The target is a DUF3299 domain-containing protein from a Saprospiraceae bacterium.

Target sequence: MKRKIRISGFQNWLKFLCIIFFIPFVQINSQSIWPILAGVSYKKVEDKILGYEVDFPVFNSEIKSYEGKRIKVRGFIVPTNGYKSSKEFVLSALPVKSCYFCGGAGPETVIEVQAWEAIPLTTSRVELEGVLRLNNTDLNSLMFKLEEAKLIQVWN

Starting minibinder: DELEEVKRNIRLLIIHIILSFIVYLIIVKELEKRGEEEAIKAVTALYLSSAEENMAALERQLNAEGAATRPAEPGDGISRKALRLRKKFQ

Structure prediction before any mutation:
């Protein structure tokens, strides 16, 4: 015979506590792709042209599950030329002064963007939407690419 | 910015993980007093599932913090484009 759990003040408190403390906090973290991309691993491979080791990316199953999907990415446009707008540029998770190219972060914090239309190269934080592509073969591109990207918003 | 959001998320996750463990212990202690063996098994299964998800979320945020704060080293990145762009910022 199964014993019924009595409904009491303790049982109401138990339900309340289980809802508050056993529900995962993960839903807040789903607002950014950067923590997911940061799960990339590296294998050291000697680059015969450079003469020293380079990090070869190894993408985990979570990262691979996003390949080919349209994702939203927030970040800062890395200035490469004096152009006012471009279809091709790099987006950084971090402000330019502390980004990967300034030596402040790893290569998993930048993504190569190929936009649908030219995007103004602002210094403000932007949000882009595009198709995630992974690259571990082409030495002339970054390991993360955002294709068919469009500008969603700019923070002032 | 992304780093400040990551640091906030790490703090909140750590607090949540600690509080969830404390709440779990309180619930199990009370259920032991009542002799509710099957309820203890059910609560433990729920806690372990929740703990695994929270630990995975924390790991992702710690990876993001590490990525955002680690010093760049020679050979970081797989492409000549990345290395050429880094030279431009020296």
């Amino acid at each position: 015979m199964k014993r019924k759990i009595r409904i009491s003040g303790f049982q109401n408190w138990l339900k309340f506590l289980c809802i508050i403390f056993f529900i995962p906090f993960v839903q807040i973290n789903s607002q950014s792709i950067w923590p997911i991309l940061a799960g990339v691993s590296y294998k050291k491979v000697e680059d015969k042209i450079l003469g020293y080791e380079v990090d070869f990316p190894v993408f985990n199953s979570e990262i691979k599950s996003y390949e080919g999907k349209r994702i939203k990415v927030r970040g800062f446009i890395v200035p490469t030329n004096g152009y006012k707008s471009s279809k091709e540029f790099v987006l950084s998770a971090l402000p330019v002064k502390s980004c990967y190219f300034c030596g402040g972060a790893g290569p998993e914090t930048v993504i190569e963007v190929q936009a649908w239309e030219a995007i103004p190269l602002t210094t403000s934080r932007v949000e882009l939407e595009g198709v995630l592509r992974l690259n571990n073969t082409d030495l002339n591109s970054l390991m993360f690419k955002l294709e068919e990207a469009k500008l969603i918003q700019v923070w002032n | 910015d992304e780093l400040e959001e990551v640091k906030r998320n790490i703090r909140l996750l750590i607090i949540h993980i600690i509080l969830s463990f404390i709440v779990y212990l309180i619930i199990v202690k009370e259920l032991e007093k009542r002799g509710e063996e099957e309820a203890i098994k059910a609560v433990t299964a729920l806690y372990l599932s929740s703990a695994e998800e929270n630990m995975a979320a924390l790991e992702r945020q710690l990876n993001a913090e590490g990525a955002a704060t680690r010093p760049a080293e020679p050979g970081d990145g797989i492409s000549r484009k990345a290395l050429r762009l880094r030279k431009k910022f020296q």

Every structure and change in binding here was computed by a model judging predicted interfaces, and none was measured.

In the first trial, the E5→Q + A67→Y change seemed to hurt predicted binding badly, and the model could no longer place the binder reliably. Binder E5 had formed salt bridges with the target's R74 and R125, which neutral glutamine cannot do. Binder A67 had sat against target E108, hydrogen bonded backbone to backbone with G106. Lost charge or tyrosine's bulk could have been responsible, and the starting design remained the parent sequence.

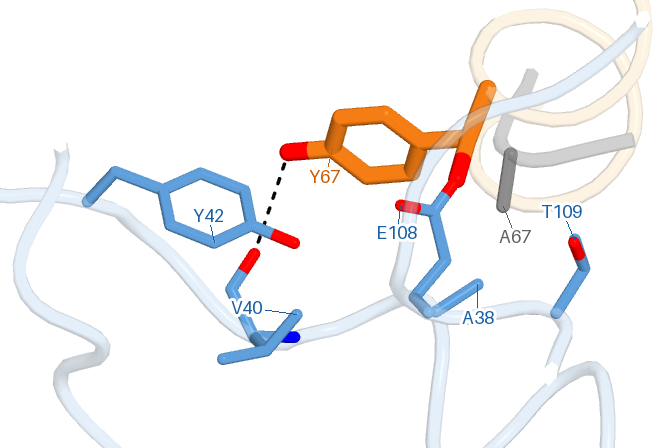
A67→Y near target A38, Y42 and E108, with the old side chain gray, the new one orange and target residues blue. Only one of the repeated predictions is pictured each time, with dashes for its possible hydrogen bonds; the text goes by what most predictions agree on, which may be fewer bonds.

Trial two, N63→F + A82→F: a far worse predicted binder, with no dependable placement. N63, in the binder's second helix, had touched target A38, and A82, in its third, had rested against target Y100. Either site may have lacked room for an aromatic ring.

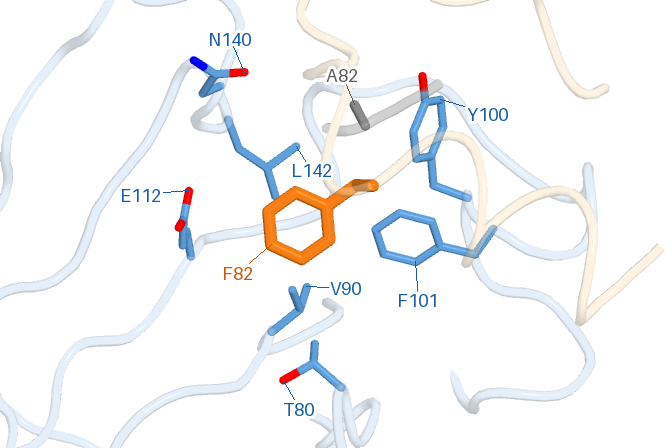
A82→F among target residues including Y100, F101 and L142.

On trial three, D1→Q + R60→F, the verdict was another large predicted loss and an uncertain binding mode. The binder's D1 had touched target P95. Its R60 had lain along target P35 and I36 while pairing with E62. Phenylalanine offers a greasy surface but no salt bridge, a plausible cost, although the two substitutions could not be separated.

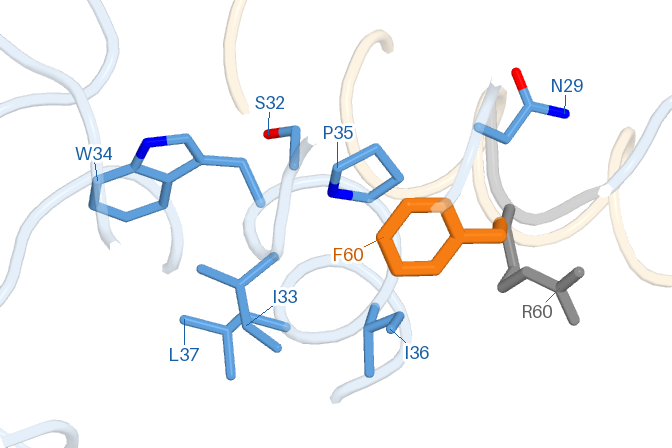
R60→F overlaid on the parent's pose, near target W34, P35 and I36.

In trial four, the E2→K + Q61→D change seemed very damaging to predicted binding, leaving no credible complex. Binder E2 had hydrogen bonded to target S32, leaned on W34 and A93, and paired with R125, so lysine probably faced repulsion from that arginine. Aspartate also put a charge where binder Q61 had met the target's nonpolar P35.

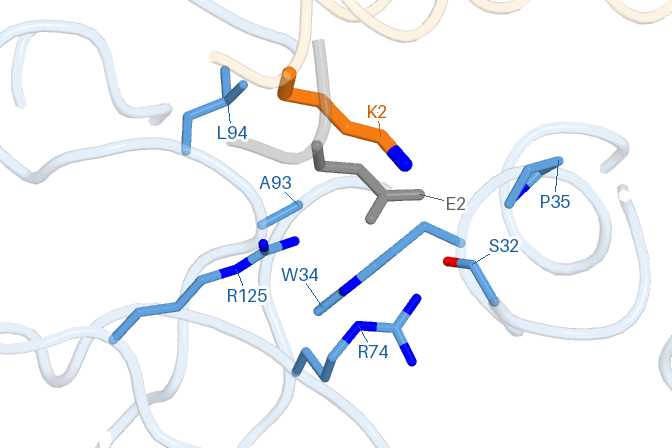
E2→K overlaid on the parent's pose, near target S32, W34, R74 and R125.

Trial five, S20→A + A68→M: a better predicted binder. S20, in the binder's first helix, had only grazed target F21 and F22, whereas alanine settled against F22. Methionine, in the second helix, kept the contact with target L94 and also reached W34. Binder I27 picked up target L17 as well. Both substitutions plausibly brought nonpolar surfaces together, and they were carried forward as a pair in the new parent sequence.

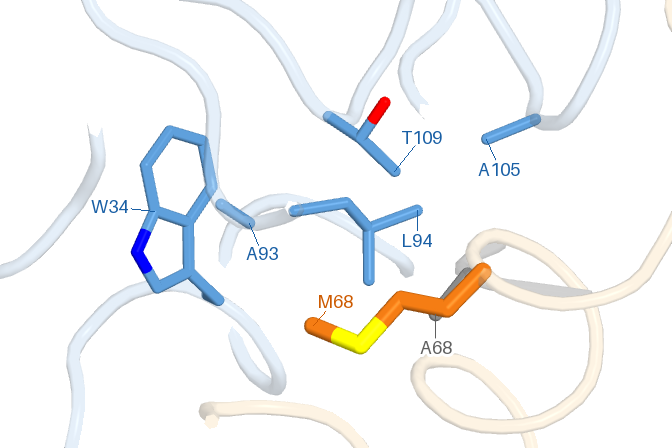
A68→M near target W34, A93 and L94.

For trial six, Y24→H + A67→M, the prediction was that binding suffered. Binder H24 still met target F22, and M67 retained the contacts with target G106 and E108. Nearby, however, binder R60 lost target P35 and I36, and N63 traded its packing against target A38 for a hydrogen bond to that residue's backbone. The longer methionine may have shifted the second helix, though histidine could also have contributed. The parent sequence stood.

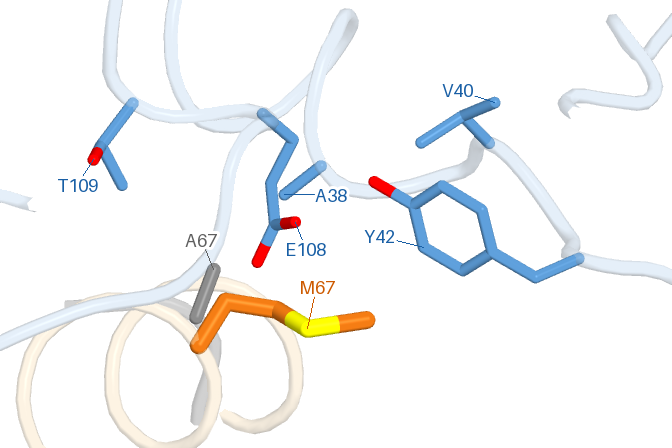
A67→M near target A38, Y42 and E108.

In trial seven, the I40→L + Q61→N change seemed to do essentially nothing to predicted binding. Neither residue at binder position 40 made lasting contact with the target, and asparagine touched target P35 just as glutamine had. New contacts elsewhere, including binder N9 against target F25, brought no clear benefit, and the pair was set aside.

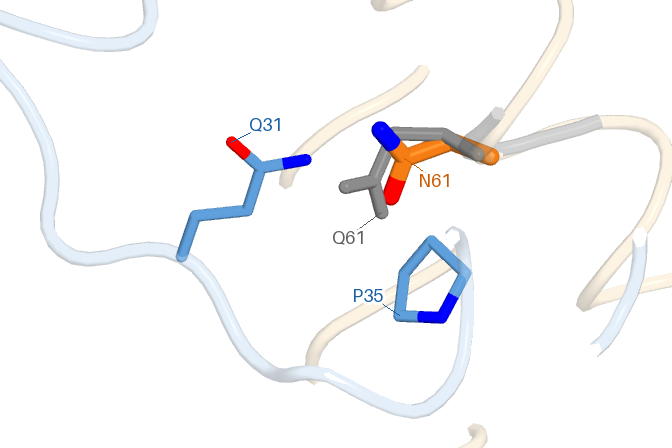
Q61→N beside target Q31 and P35.

Trial eight, E2→W + G75→F: a far worse predicted binder, which the model could not position with confidence. In this parent sequence, E2 paired with both R74 and R125 of the target, and tryptophan gave up that charge. G75, in the binder's long loop, had only brushed target V54 and D55, but phenylalanine could have restricted a bend that glycine allowed.

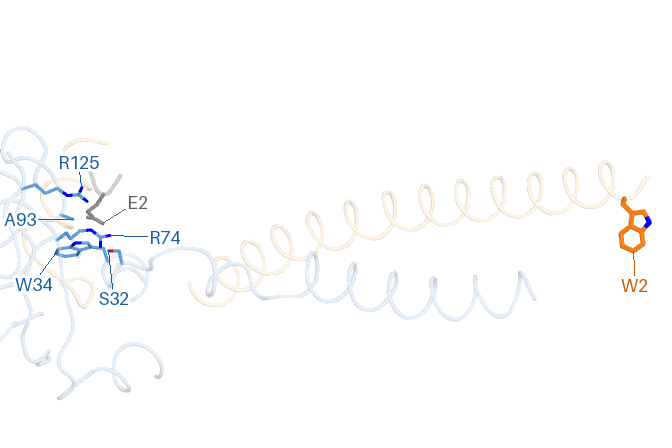
E2→W overlaid on the parent's pose, near target W34, R74 and R125.

As for trial nine, E30→I + E53→A, predicted binding fell steeply and the placement became unreliable. Binder E30 had lain against target F10, and binder E53 against target P24. Alanine may have been too short to reach, and branched isoleucine is less comfortable in a helix. Still, these modest contacts did not explain so large a loss.

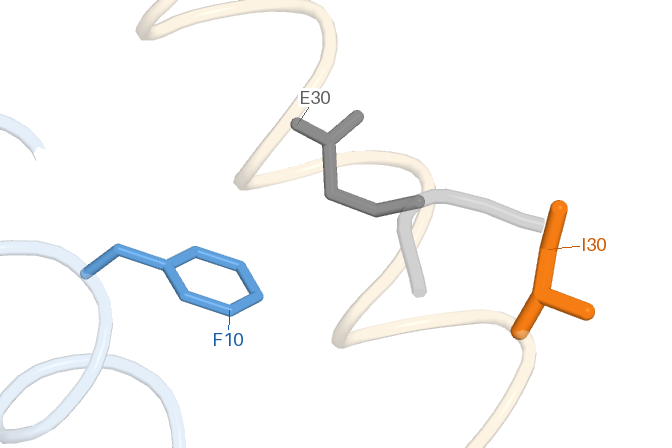
E30→I overlaid on the parent's pose, beside target F10.

In trial ten, the I27→W + R80→H change seemed to hurt predicted binding severely, and no trustworthy arrangement emerged. Binder I27 had fitted against L14 and L17 on a hydrophobic target helix, where tryptophan may have been too large. Binder R80 had bonded to target L139 through the backbone, which histidine could also do in principle, so its share was unclear.

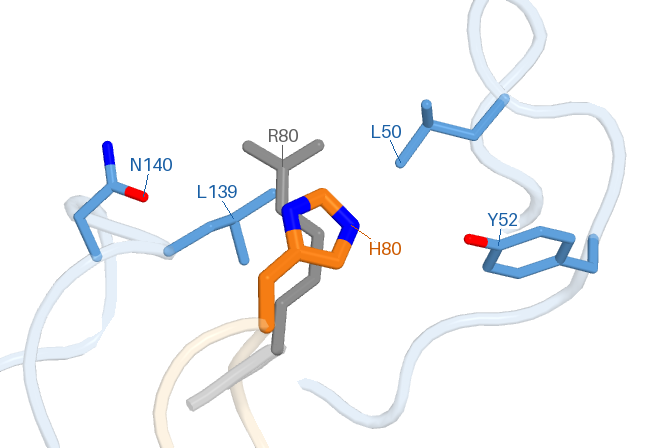
R80→H near target L50, Y52, L139 and N140.

Trial eleven, E2→K + R80→A: again a far worse predicted binder without a reliable pose. Lysine once more faced target R74 and R125, while alanine removed the long side chain from the binder residue bonded to target L139's backbone. Every replacement of E2 had now accompanied a large loss, which suggested that its negative charge mattered, although it was never changed alone.

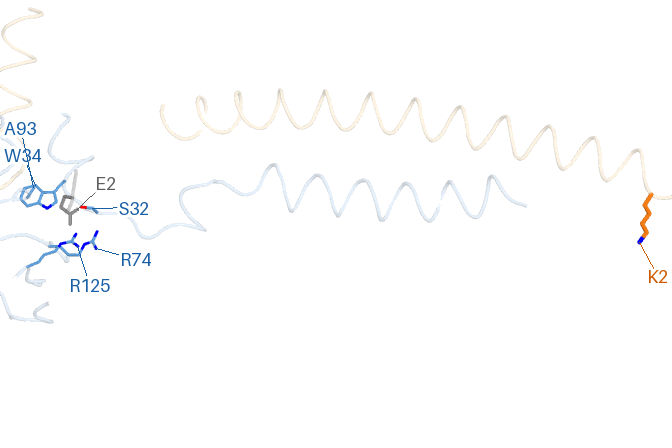
E2→K overlaid on the parent's pose, near target S32, R74 and R125.

The reading on trial twelve, L85→M + F89→L, was that it hardly mattered for predicted binding. Near the binder's C-terminus, F89 had covered target V78, P79, F101 and C102, while leucine held only F101. Methionine at 85 also kept F101, exchanging T80 for V78 and V90, and binder K88 lost its hydrogen bond to target T80. Methionine may have made up for the smaller leucine. Neither was retained.

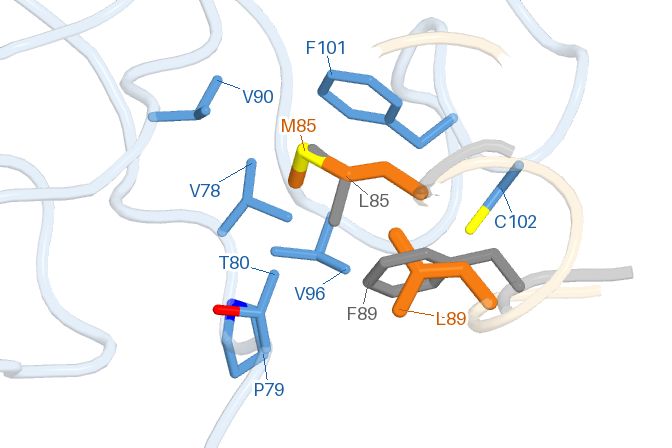
F89→L and L85→M near target V78, P79, V90 and F101.

In trial thirteen, the L19→V + L31→A change seemed to weaken predicted binding greatly, leaving the binder's position uncertain. These first-helix leucines had rested against the target's F21 and F10, respectively. Both replacements were still nonpolar but shorter, so I would infer that reach mattered at one or both sites, or that the helix itself was destabilized.

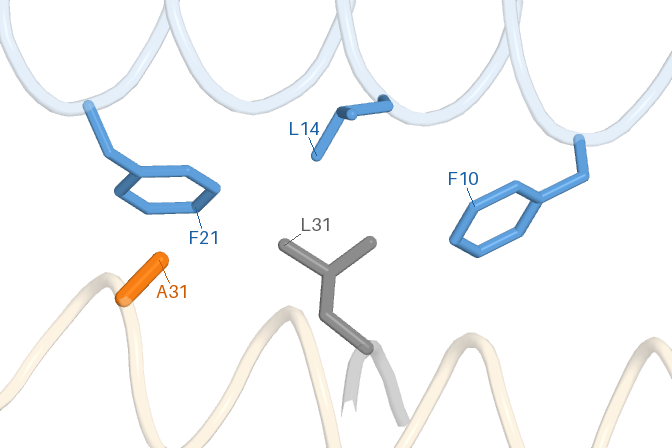
L31→A overlaid on the parent's pose, near target F10, L14 and F21.

Trial fourteen, A67→V + F89→D: a worse predicted binder. Aspartate only skimmed target N81 and F101, abandoning the hydrophobic patch that phenylalanine had covered. Valine kept the contacts with target G106 and E108 and added A38, but binder M68 lost target W34, and binder R70 lost G106. A charge on a greasy patch and crowding around position 67 were both plausible causes, and the parent sequence was unchanged.

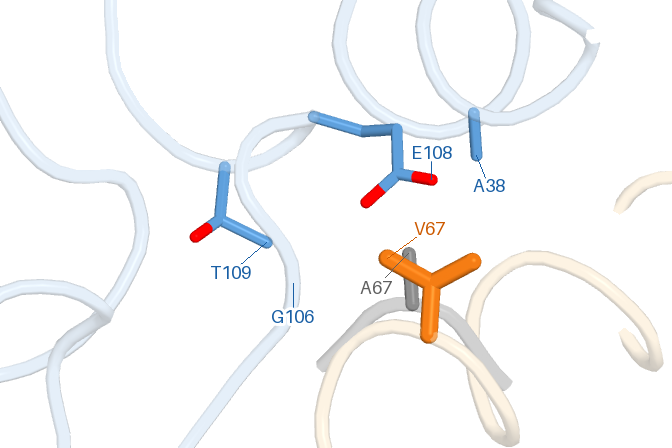
A67→V near target A38, G106, E108 and T109.

On trial fifteen, E65→Y + I78→G, the model's verdict was that binding improved. Binder position 65 had no persistent target contact before or after. In the binder's loop, glycine gave up isoleucine's contacts with target F56 and P57 but formed a backbone hydrogen bond with D55, and binder K81 gained contact with target S141. Glycine's flexibility may have let the loop lie better along the target strand, though an indirect effect of tyrosine remained possible. Both entered the parent sequence.

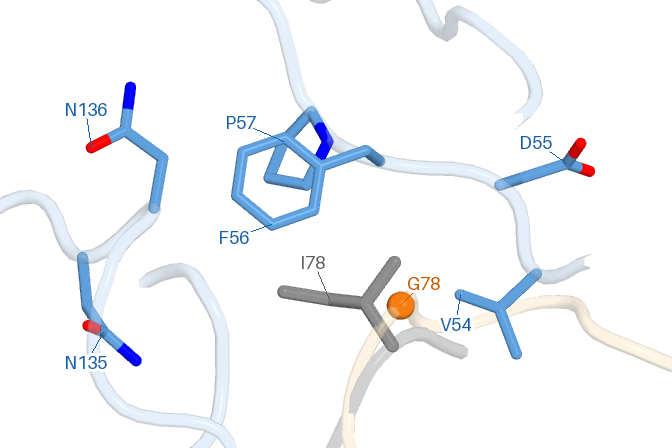
I78→G beside target V54, D55, F56 and P57.

In trial sixteen, the Q61→N + L83→E change seemed to help predicted binding. Asparagine again kept the contact with target P35. Binder L83 had only brushed target L50, Y52 and V54, and glutamate only brushed Y100. Elsewhere, binder N9 gained target F25 and binder I27 gained F22. Q61→N had been part of a neutral pair earlier, so a charge may have suited a largely exposed position 83, but the background differed and the local contacts explained little. Both were kept.

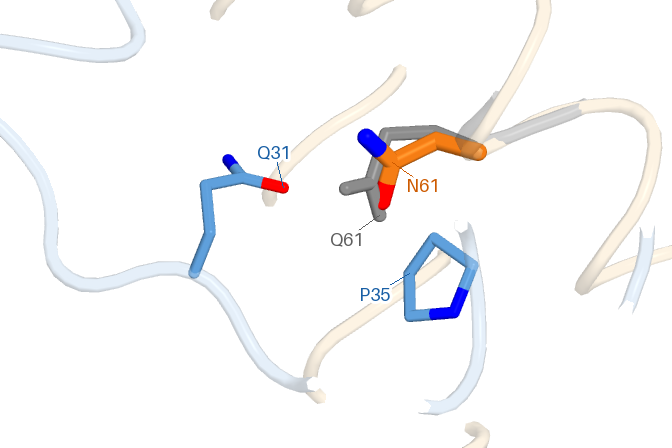
Q61→N next to target Q31 and P35.

That gave the best design of the run, carrying S20→A + Q61→N + E65→Y + A68→M + I78→G + L83→E. It was predicted to bind far better than the start, with a confidently modelled interface.

Final sequence: DELEEVKRNIRLLIIHIILAFIVYLIIVKELEKRGEEEAIKAVTALYLSSAEENMAALERNLNAYGAMTRPAEPGDGGSRKAERLRKKFQ

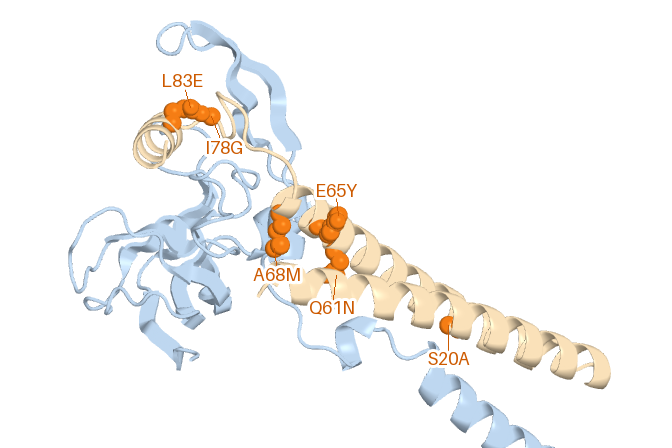
The final complex, with the target pale blue, the binder pale orange and side chains that differ from the start as orange spheres.

So what did this target want? Bearing in mind that substitutions always came in pairs, the predictions favored nonpolar coverage of the target's F10, L14, L17, F21, F22 and F25. The binder's first helix supplied much of it, with L12, L13, L19, V23, Y24, I27 and L31, and a small alanine at 20. They also favored complementary charges: binder E2 and E5 against target R74 and R125, and binder R60, R70 and K81 against target E62, E108 and E112, respectively.

In the second helix, the preferred arrangement was a small alanine at 67 beside a methionine at 68 that reached target W34 and L94. The binder's loop did well with glycines at 75 and 78, bonding through the backbone to target D55. In the third helix, the predictions favored keeping A82 small against target Y100, and positions 85 and 89 hydrophobic around target F101.

The changes to avoid, by these same predictions, were removing or reversing the charges at binder positions 2, 5 and 60, adding bulk at 27, 63, 67, 75 or 82, shortening the leucines at 19 and 31, and putting a charge at 89 against the target's hydrophobic patch.